The target was 7,8-dihydro-8-oxoguanine triphosphatase from Bacillales.

Target sequence: MSKVTLTNMCMIYDKEANKVLVQERVKSWKGISFPGGHVEDGESLIDSAIREVREETGLTISSLESCGIIYWYNDETGEKFFVFNYRTDIFSGELLDKTEEGRVFWIDKDDLKKLPLSEGMRERLPMFFEKAYSEGFGIWNKDNVGQLIWL

Starting binder sequence: EEEIREEIEAVYKEMQELMEDYYKEMGKLEEAAASATDEEDKEKLEKLMKELREEYEEKFDELLEELERLEKELEEAEQ

Binding was never measured; every structure and outcome here is a computed prediction.

## Round 1

The first replacements were Tyr56 to Met and Asp61 to Glu, in the binder's second helix. The starting design had no reliable pose, so neither residue had known partners. Predicted binding went down. The variant had no reliable pose either, and the starting design remained the current lead.

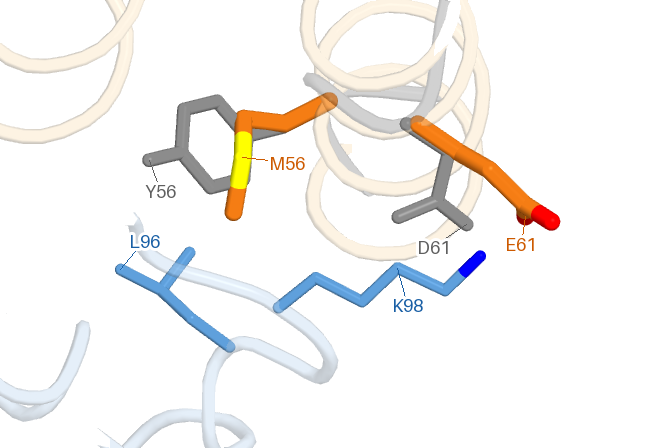
Tyr56 to Met and Asp61 to Glu near target Leu96 and Lys98, with the old binder laid onto the new pose (old side chains gray, new ones orange, target residues blue). Here and below, any dashes link polar atoms that lie close in one sampled model; some don't hold up in repeat predictions, and the text doesn't count them.

## Round 2

Three replacements fell in the binder's first helix, again without known partners: Tyr12 to Ile, Gln16 to Tyr and Met19 to Asn. One would expect this variant to bind more weakly than the current lead. Its placement stayed uncertain, and it was dropped.

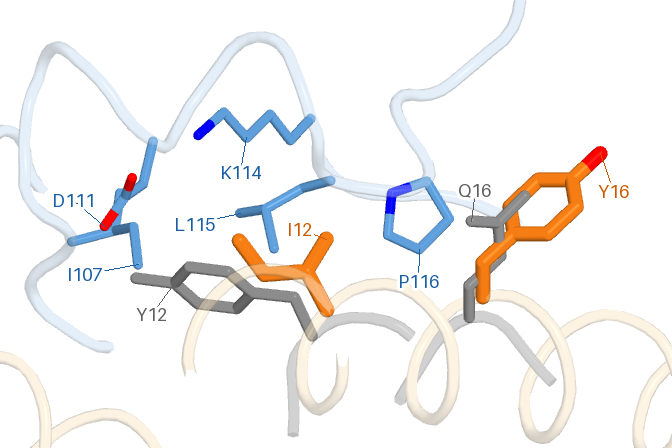
Tyr12 to Ile and Gln16 to Tyr near target Ile107, Asp111, Lys114 and Pro116.

## Round 3

This round combined Tyr12 to His, Gln16 to Trp and Asp61 to Gln. The modelled interface was likely worse than the current lead's. No trustworthy contacts emerged to explain why, and nothing was kept.

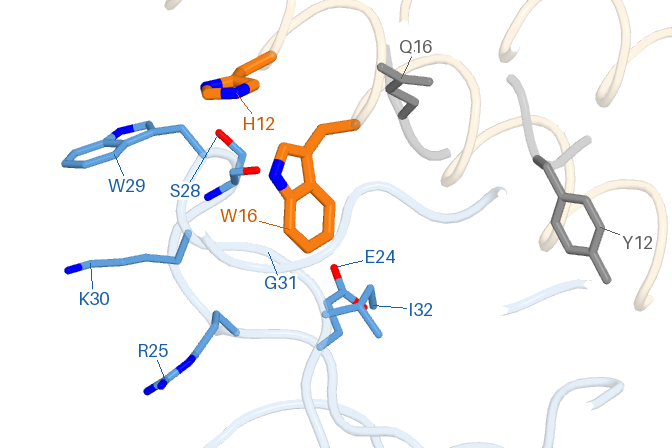
Gln16 to Trp and Tyr12 to His near target Glu24, Arg25 and Ser28 through Ile32.

## Round 4

Glu30 to Pro in the first helix accompanied Phe60 to Lys and Asp61 to Ala in the second. Predicted binding fell, still without a settled pose, and the variant was discarded. Proline tends to disrupt helices, but its effect could not be separated from the others.

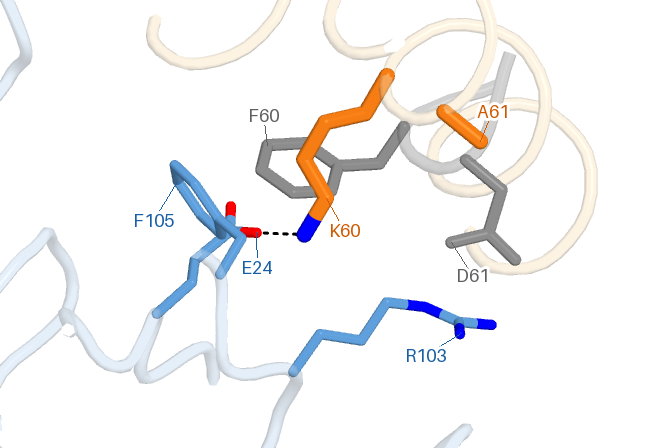
Phe60 to Lys and Asp61 to Ala near target Glu24, Arg103 and Phe105.

## Round 5

Gln16 to Tyr and Asp61 to Glu were now paired. One would expect weaker binding than with the current lead. The pose remained unresolved, and the starting design stood.

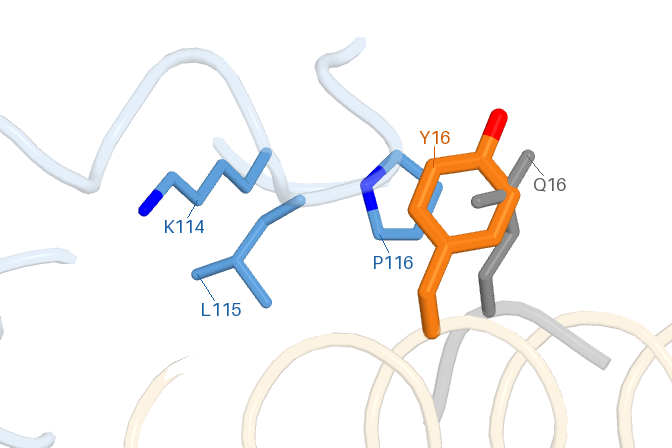
Gln16 to Tyr near target Lys114, Leu115 and Pro116.

## Round 6

The replacements were Tyr23 to Asn and Asp61 to Ala, one per helix, neither with known partners. The modelled interface was far better, and this variant became the current lead.

A credible pose appeared, with binder Asn23 against target Lys30 and binder Ala61 against target Arg103, both on target loops. Smaller side chains may have let the helices settle closer. Neither replacement could take sole credit, and Ala61 had not been enough alongside the other changes of round 4.

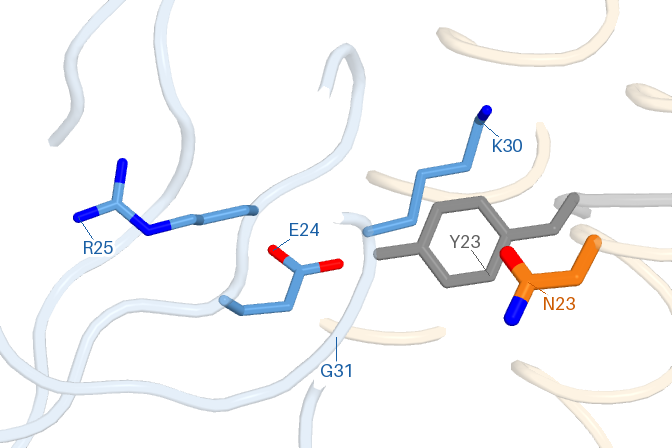
Tyr23 to Asn near target Glu24, Arg25, Lys30 and Gly31.

## Round 7

This round made Gln16 to Val, Glu30 to Met and Glu71 to Asp. Binder Gln16 had hydrogen-bonded to the backbone of target Lys114 and rested on Pro116, while the two glutamates had formed salt bridges with target Lys30 and Lys19, respectively. Predicted binding went down, and the current lead stayed.

Val16 still touched target Pro116, but its side chain could donate no hydrogen bond. Met30 found no steady partner, while Asp71 kept its bridge. Binder Tyr22 and Met26 also lost their packing on target Val26 and Lys30. The lost polar links plausibly contributed.

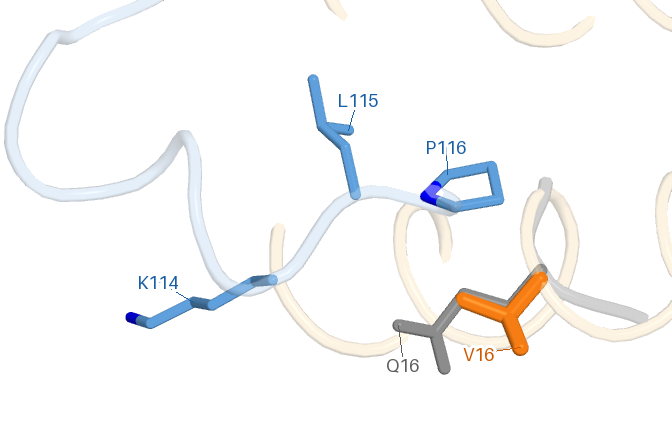
Gln16 to Val near target Lys114, Leu115 and Pro116.

## Round 8

Met26 to Tyr was tried alone, at a first-helix position that had leaned on target Lys30. One would expect this variant to bind far more weakly, and it was dropped. The pose became unreliable, suggesting that a rigid ring could not stand in for flexible methionine among these particular neighbours.

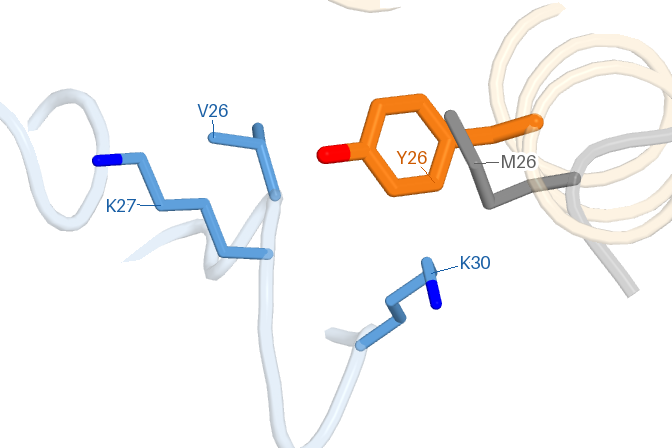
Met26 to Tyr near target Val26, Lys27 and Lys30.

## Round 9

Glu9 to Arg was paired with Ala61 to Ser. Binder Glu9 had packed and formed a salt bridge with Lys114 on a target helix, despite lying near the like-charged Asp111; Ala61 had touched target Arg103. The modelled interface was far worse, and neither was kept.

No dependable pose survived. Arginine could have suited target Asp111 but repelled Lys114, though serine's added polarity may also have mattered.

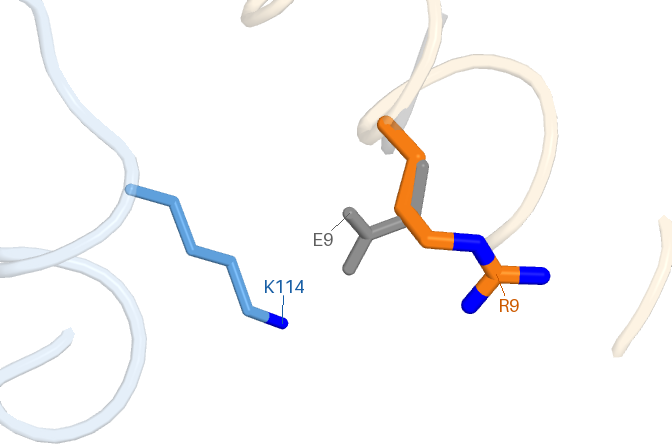
Glu9 to Arg near target Lys114.

## Round 10

The second helix received Phe60 to Val, Leu67 to Gly and Glu71 to Ala. These residues had, respectively, packed against target Glu24 and Phe105, grazed Ile107, and paired with Lys19, all on target strands. Predicted binding dropped steeply, and the variant was set aside.

Its placement was uncertain. Shrinking the side chains probably removed useful packing, and glycine may have loosened the helix.

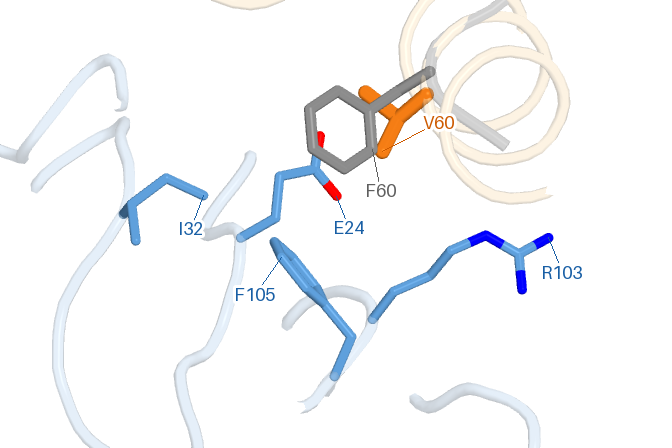
Phe60 to Val near target Glu24, Ile32, Arg103 and Phe105, with the variant laid onto the earlier design's pose.

## Round 11

The replacements were Tyr12 to Phe and Asn23 to His. Binder Tyr12 had nestled among target Ile107, Asp111, Lys114 and Leu115, hydrogen-bonding to Asp111; Asn23 had touched target Lys30. One would expect much weaker binding, so the current lead held.

The pose was no longer credible. Phenylalanine lacked the hydroxyl for that hydrogen bond, and histidine returned a ring to position 23; either could have been responsible.

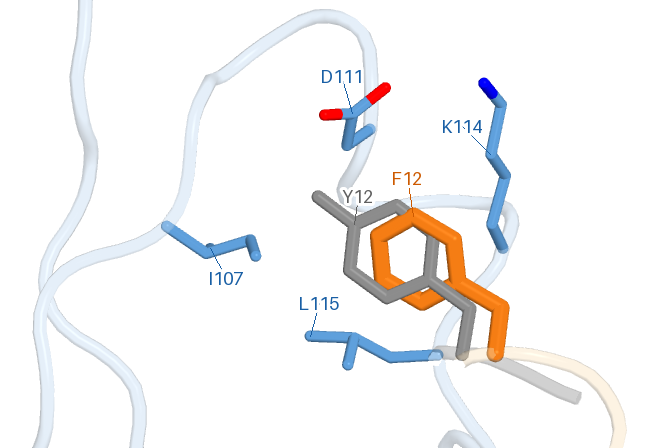
Tyr12 to Phe near target Ile107, Asp111, Lys114 and Leu115.

## Round 12

Gln16 to Trp came with Tyr56 to Lys. Binder Gln16 had engaged target Lys114 and Pro116, while Tyr56 had hydrogen-bonded to target Glu24 and packed against it and Val26. The modelled interface was far worse, and both were discarded.

No reliable pose remained. Tryptophan may have fitted poorly against the target backbone, and lysine gave up a broad aromatic surface.

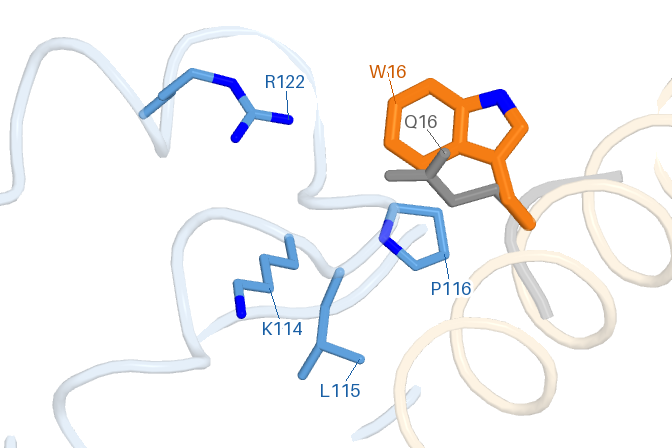
Gln16 to Trp near target Lys114, Leu115, Pro116 and Arg122.

## Round 13

This round combined Met19 to Thr, Met26 to Tyr and Arg53 to Asp. Binder Met19 had lain against target Gly31 and Pro116, Met26 against Lys30, and second-helix Arg53 against Val26 and Lys27. Predicted binding went up, and all three entered the current lead.

Thr19 touched target Lys30 and Pro116, Tyr26 lay on Ser28 and Trp29, and Asp53 formed a salt bridge with Lys30. Binder Tyr22 moved its hydrogen bond from the backbone of target Val26 to that of Ser28. Binder Asn23 traded packing on target Lys30 for a bond to its backbone and contact with Trp29.

An acid plausibly suited this lysine-bearing loop better than arginine. Tyr26 had been unfavorable alone in round 8, so its value apparently depended on the accompanying changes.

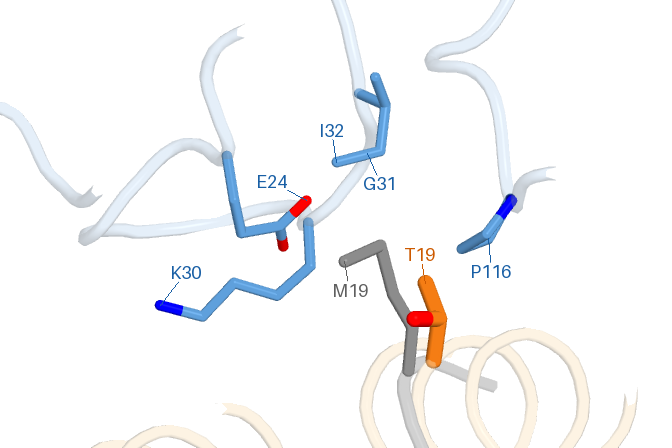
Met19 to Thr near target Glu24, Lys30, Gly31, Ile32 and Pro116.

## Round 14

Asp53 to Tyr and Tyr56 to Arg changed two residues that had touched target Lys30, the first through a salt bridge; Tyr56 had also packed on and hydrogen-bonded to target Glu24. One would expect far weaker binding, and neither was retained.

Arg56 formed a salt bridge with target Glu24 and Tyr53 rested on Val26, but both left Lys30. Binder Gln16 and Tyr22 lost their bonds to the backbones of target Lys114 and Ser28, with Tyr22 returning to Val26. The new charge pair apparently could not offset this wider rearrangement.

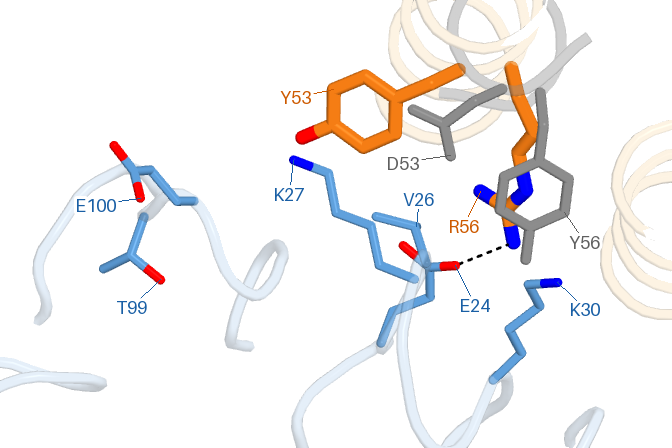
Tyr56 to Arg and Asp53 to Tyr near target Glu24, Val26, Lys27 and Lys30.

## Round 15

Glu71 to Met was the only replacement, at a residue that had formed a salt bridge with target Lys19. The modelled interface was likely better, and the variant became the current lead.

Met71 merely brushed target Trp106 and Ile107, while binder Leu64 gained contact with target Arg103. A nonpolar side chain may have suited this strand, but such light contacts did not fully explain the gain.

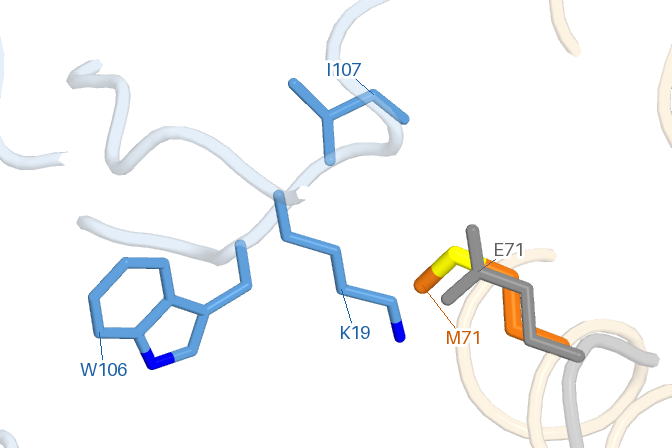
Glu71 to Met near target Lys19, Trp106 and Ile107.

## Round 16

The replacements were Gly27 to Tyr and Leu64 to Thr. Binder Gly27 had grazed target Trp29, and Leu64 had packed against Arg103 and Phe105. Predicted binding fell sharply, and the current lead stayed.

Tyr27 packed on target Trp29, but binder Tyr26 lost that contact and Tyr22 lost its bond to the backbone of target Ser28. Thr64 kept both partners. The added ring may have displaced the loop, or threonine may have offered too little nonpolar surface.

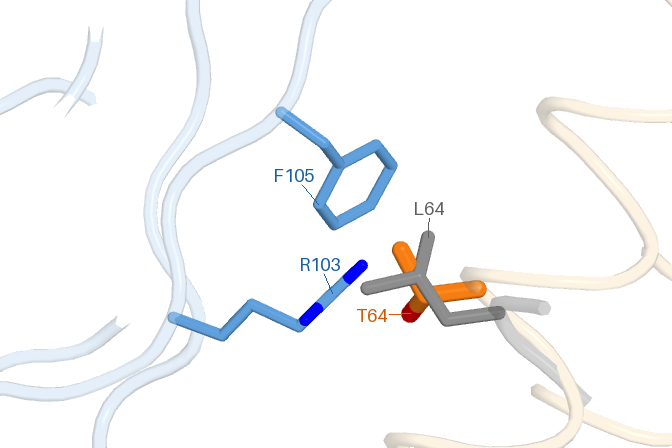
Leu64 to Thr near target Arg103 and Phe105.

## Round 17

Gln16 to Arg was paired with Tyr22 to Ala. Binder Gln16 had bonded to the backbone of target Lys114 and touched Pro116; Tyr22 had bonded to the backbone of Ser28 and touched Lys30. One would expect tighter binding, and both joined the current lead.

Arg16 preserved both interactions, and Ala22 still touched target Lys30. Binder Tyr26 now hydrogen-bonded to target Ser28, while binder Asn23 and Tyr56 gained packing on target Lys30 and Val26. Binder Glu57 lost a salt bridge with target Lys30 but also an unfavorable approach to Glu24. Removing the ring may have let the loop settle, though arginine's share was not isolated.

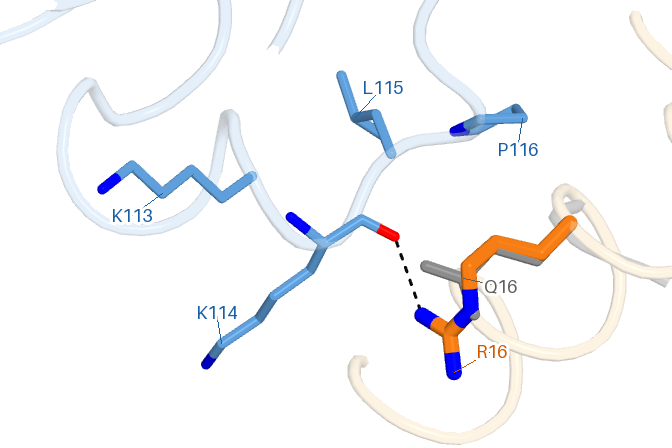
Gln16 to Arg near target Lys113, Lys114, Leu115 and Pro116.

## Round 18

Arg16 to Leu came with Glu68 to Lys. Binder Arg16 had held the backbone of target Lys114 and touched Pro116, while second-helix Glu68 had only skimmed target Phe105. The modelled interface was far worse, and the variant was dropped.

The binder adopted a different pose, with Leu16 lightly touching target Leu6, Val39 and Glu43 through Leu45, and Lys68 against Ser134. Losing the backbone hydrogen bond may have released it, although the charge reversal could also have contributed.

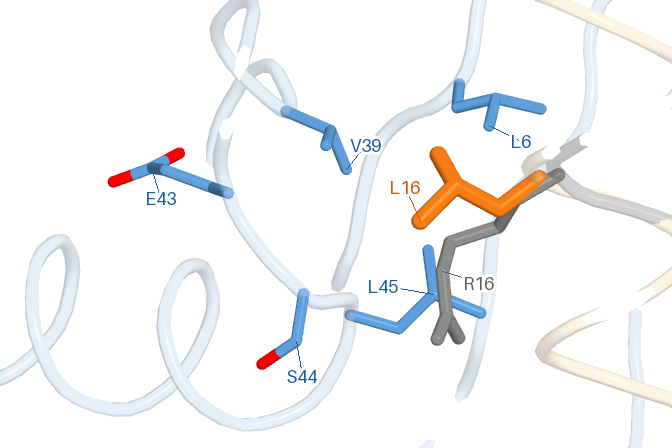
Arg16 to Leu near target Leu6, Val39, Glu43, Ser44 and Leu45, with the old binder laid onto the new pose.

## The best design and what the target favored

The round 17 design was best overall, with a confidently modelled interface and far better predicted binding than the start. It carried Arg16, Thr19, Ala22, Asn23, Tyr26, Asp53, Ala61 and Met71.

Final binder sequence: EEEIREEIEAVYKEMRELTEDANKEYGKLEEAAASATDEEDKEKLEKLMKELDEEYEEKFAELLEELERLMKELEEAEQ

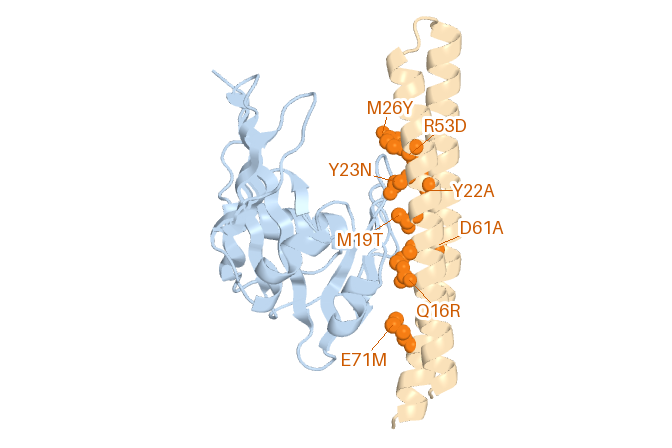
The final complex, with the target pale blue, the binder pale orange and side chains that differ from the start as orange spheres.

The predictions favored a first helix spanning two target patches. At target Asp111 through Pro116, they favored an acid at binder position 9 for Lys114, tyrosine at 12 to pack and bond to Asp111, and a long hydrogen-bond donor at 16 for the Lys114 backbone. At the target's Ser28 to Lys30 loop, they favored compact side chains at binder positions 19, 22 and 23, with tyrosine at 26 only in suitable company.

On the second helix, they favored an acid at 53 for target Lys30, aromatics at 56 and 60 around target Glu24, alanine at 61 and leucine at 64 against target Arg103, and methionine over glutamate at 71. Binder Glu57 and Glu75 supplied salt bridges to target Lys98 and Lys19, but were never varied.

The predictions argued against rings at binder positions 23 and 27, aromatic or purely nonpolar residues at 16, positive charge at 9 or 56, and shrinking 60 or 64. Those warnings all came from combined replacements, so none was established for a single residue.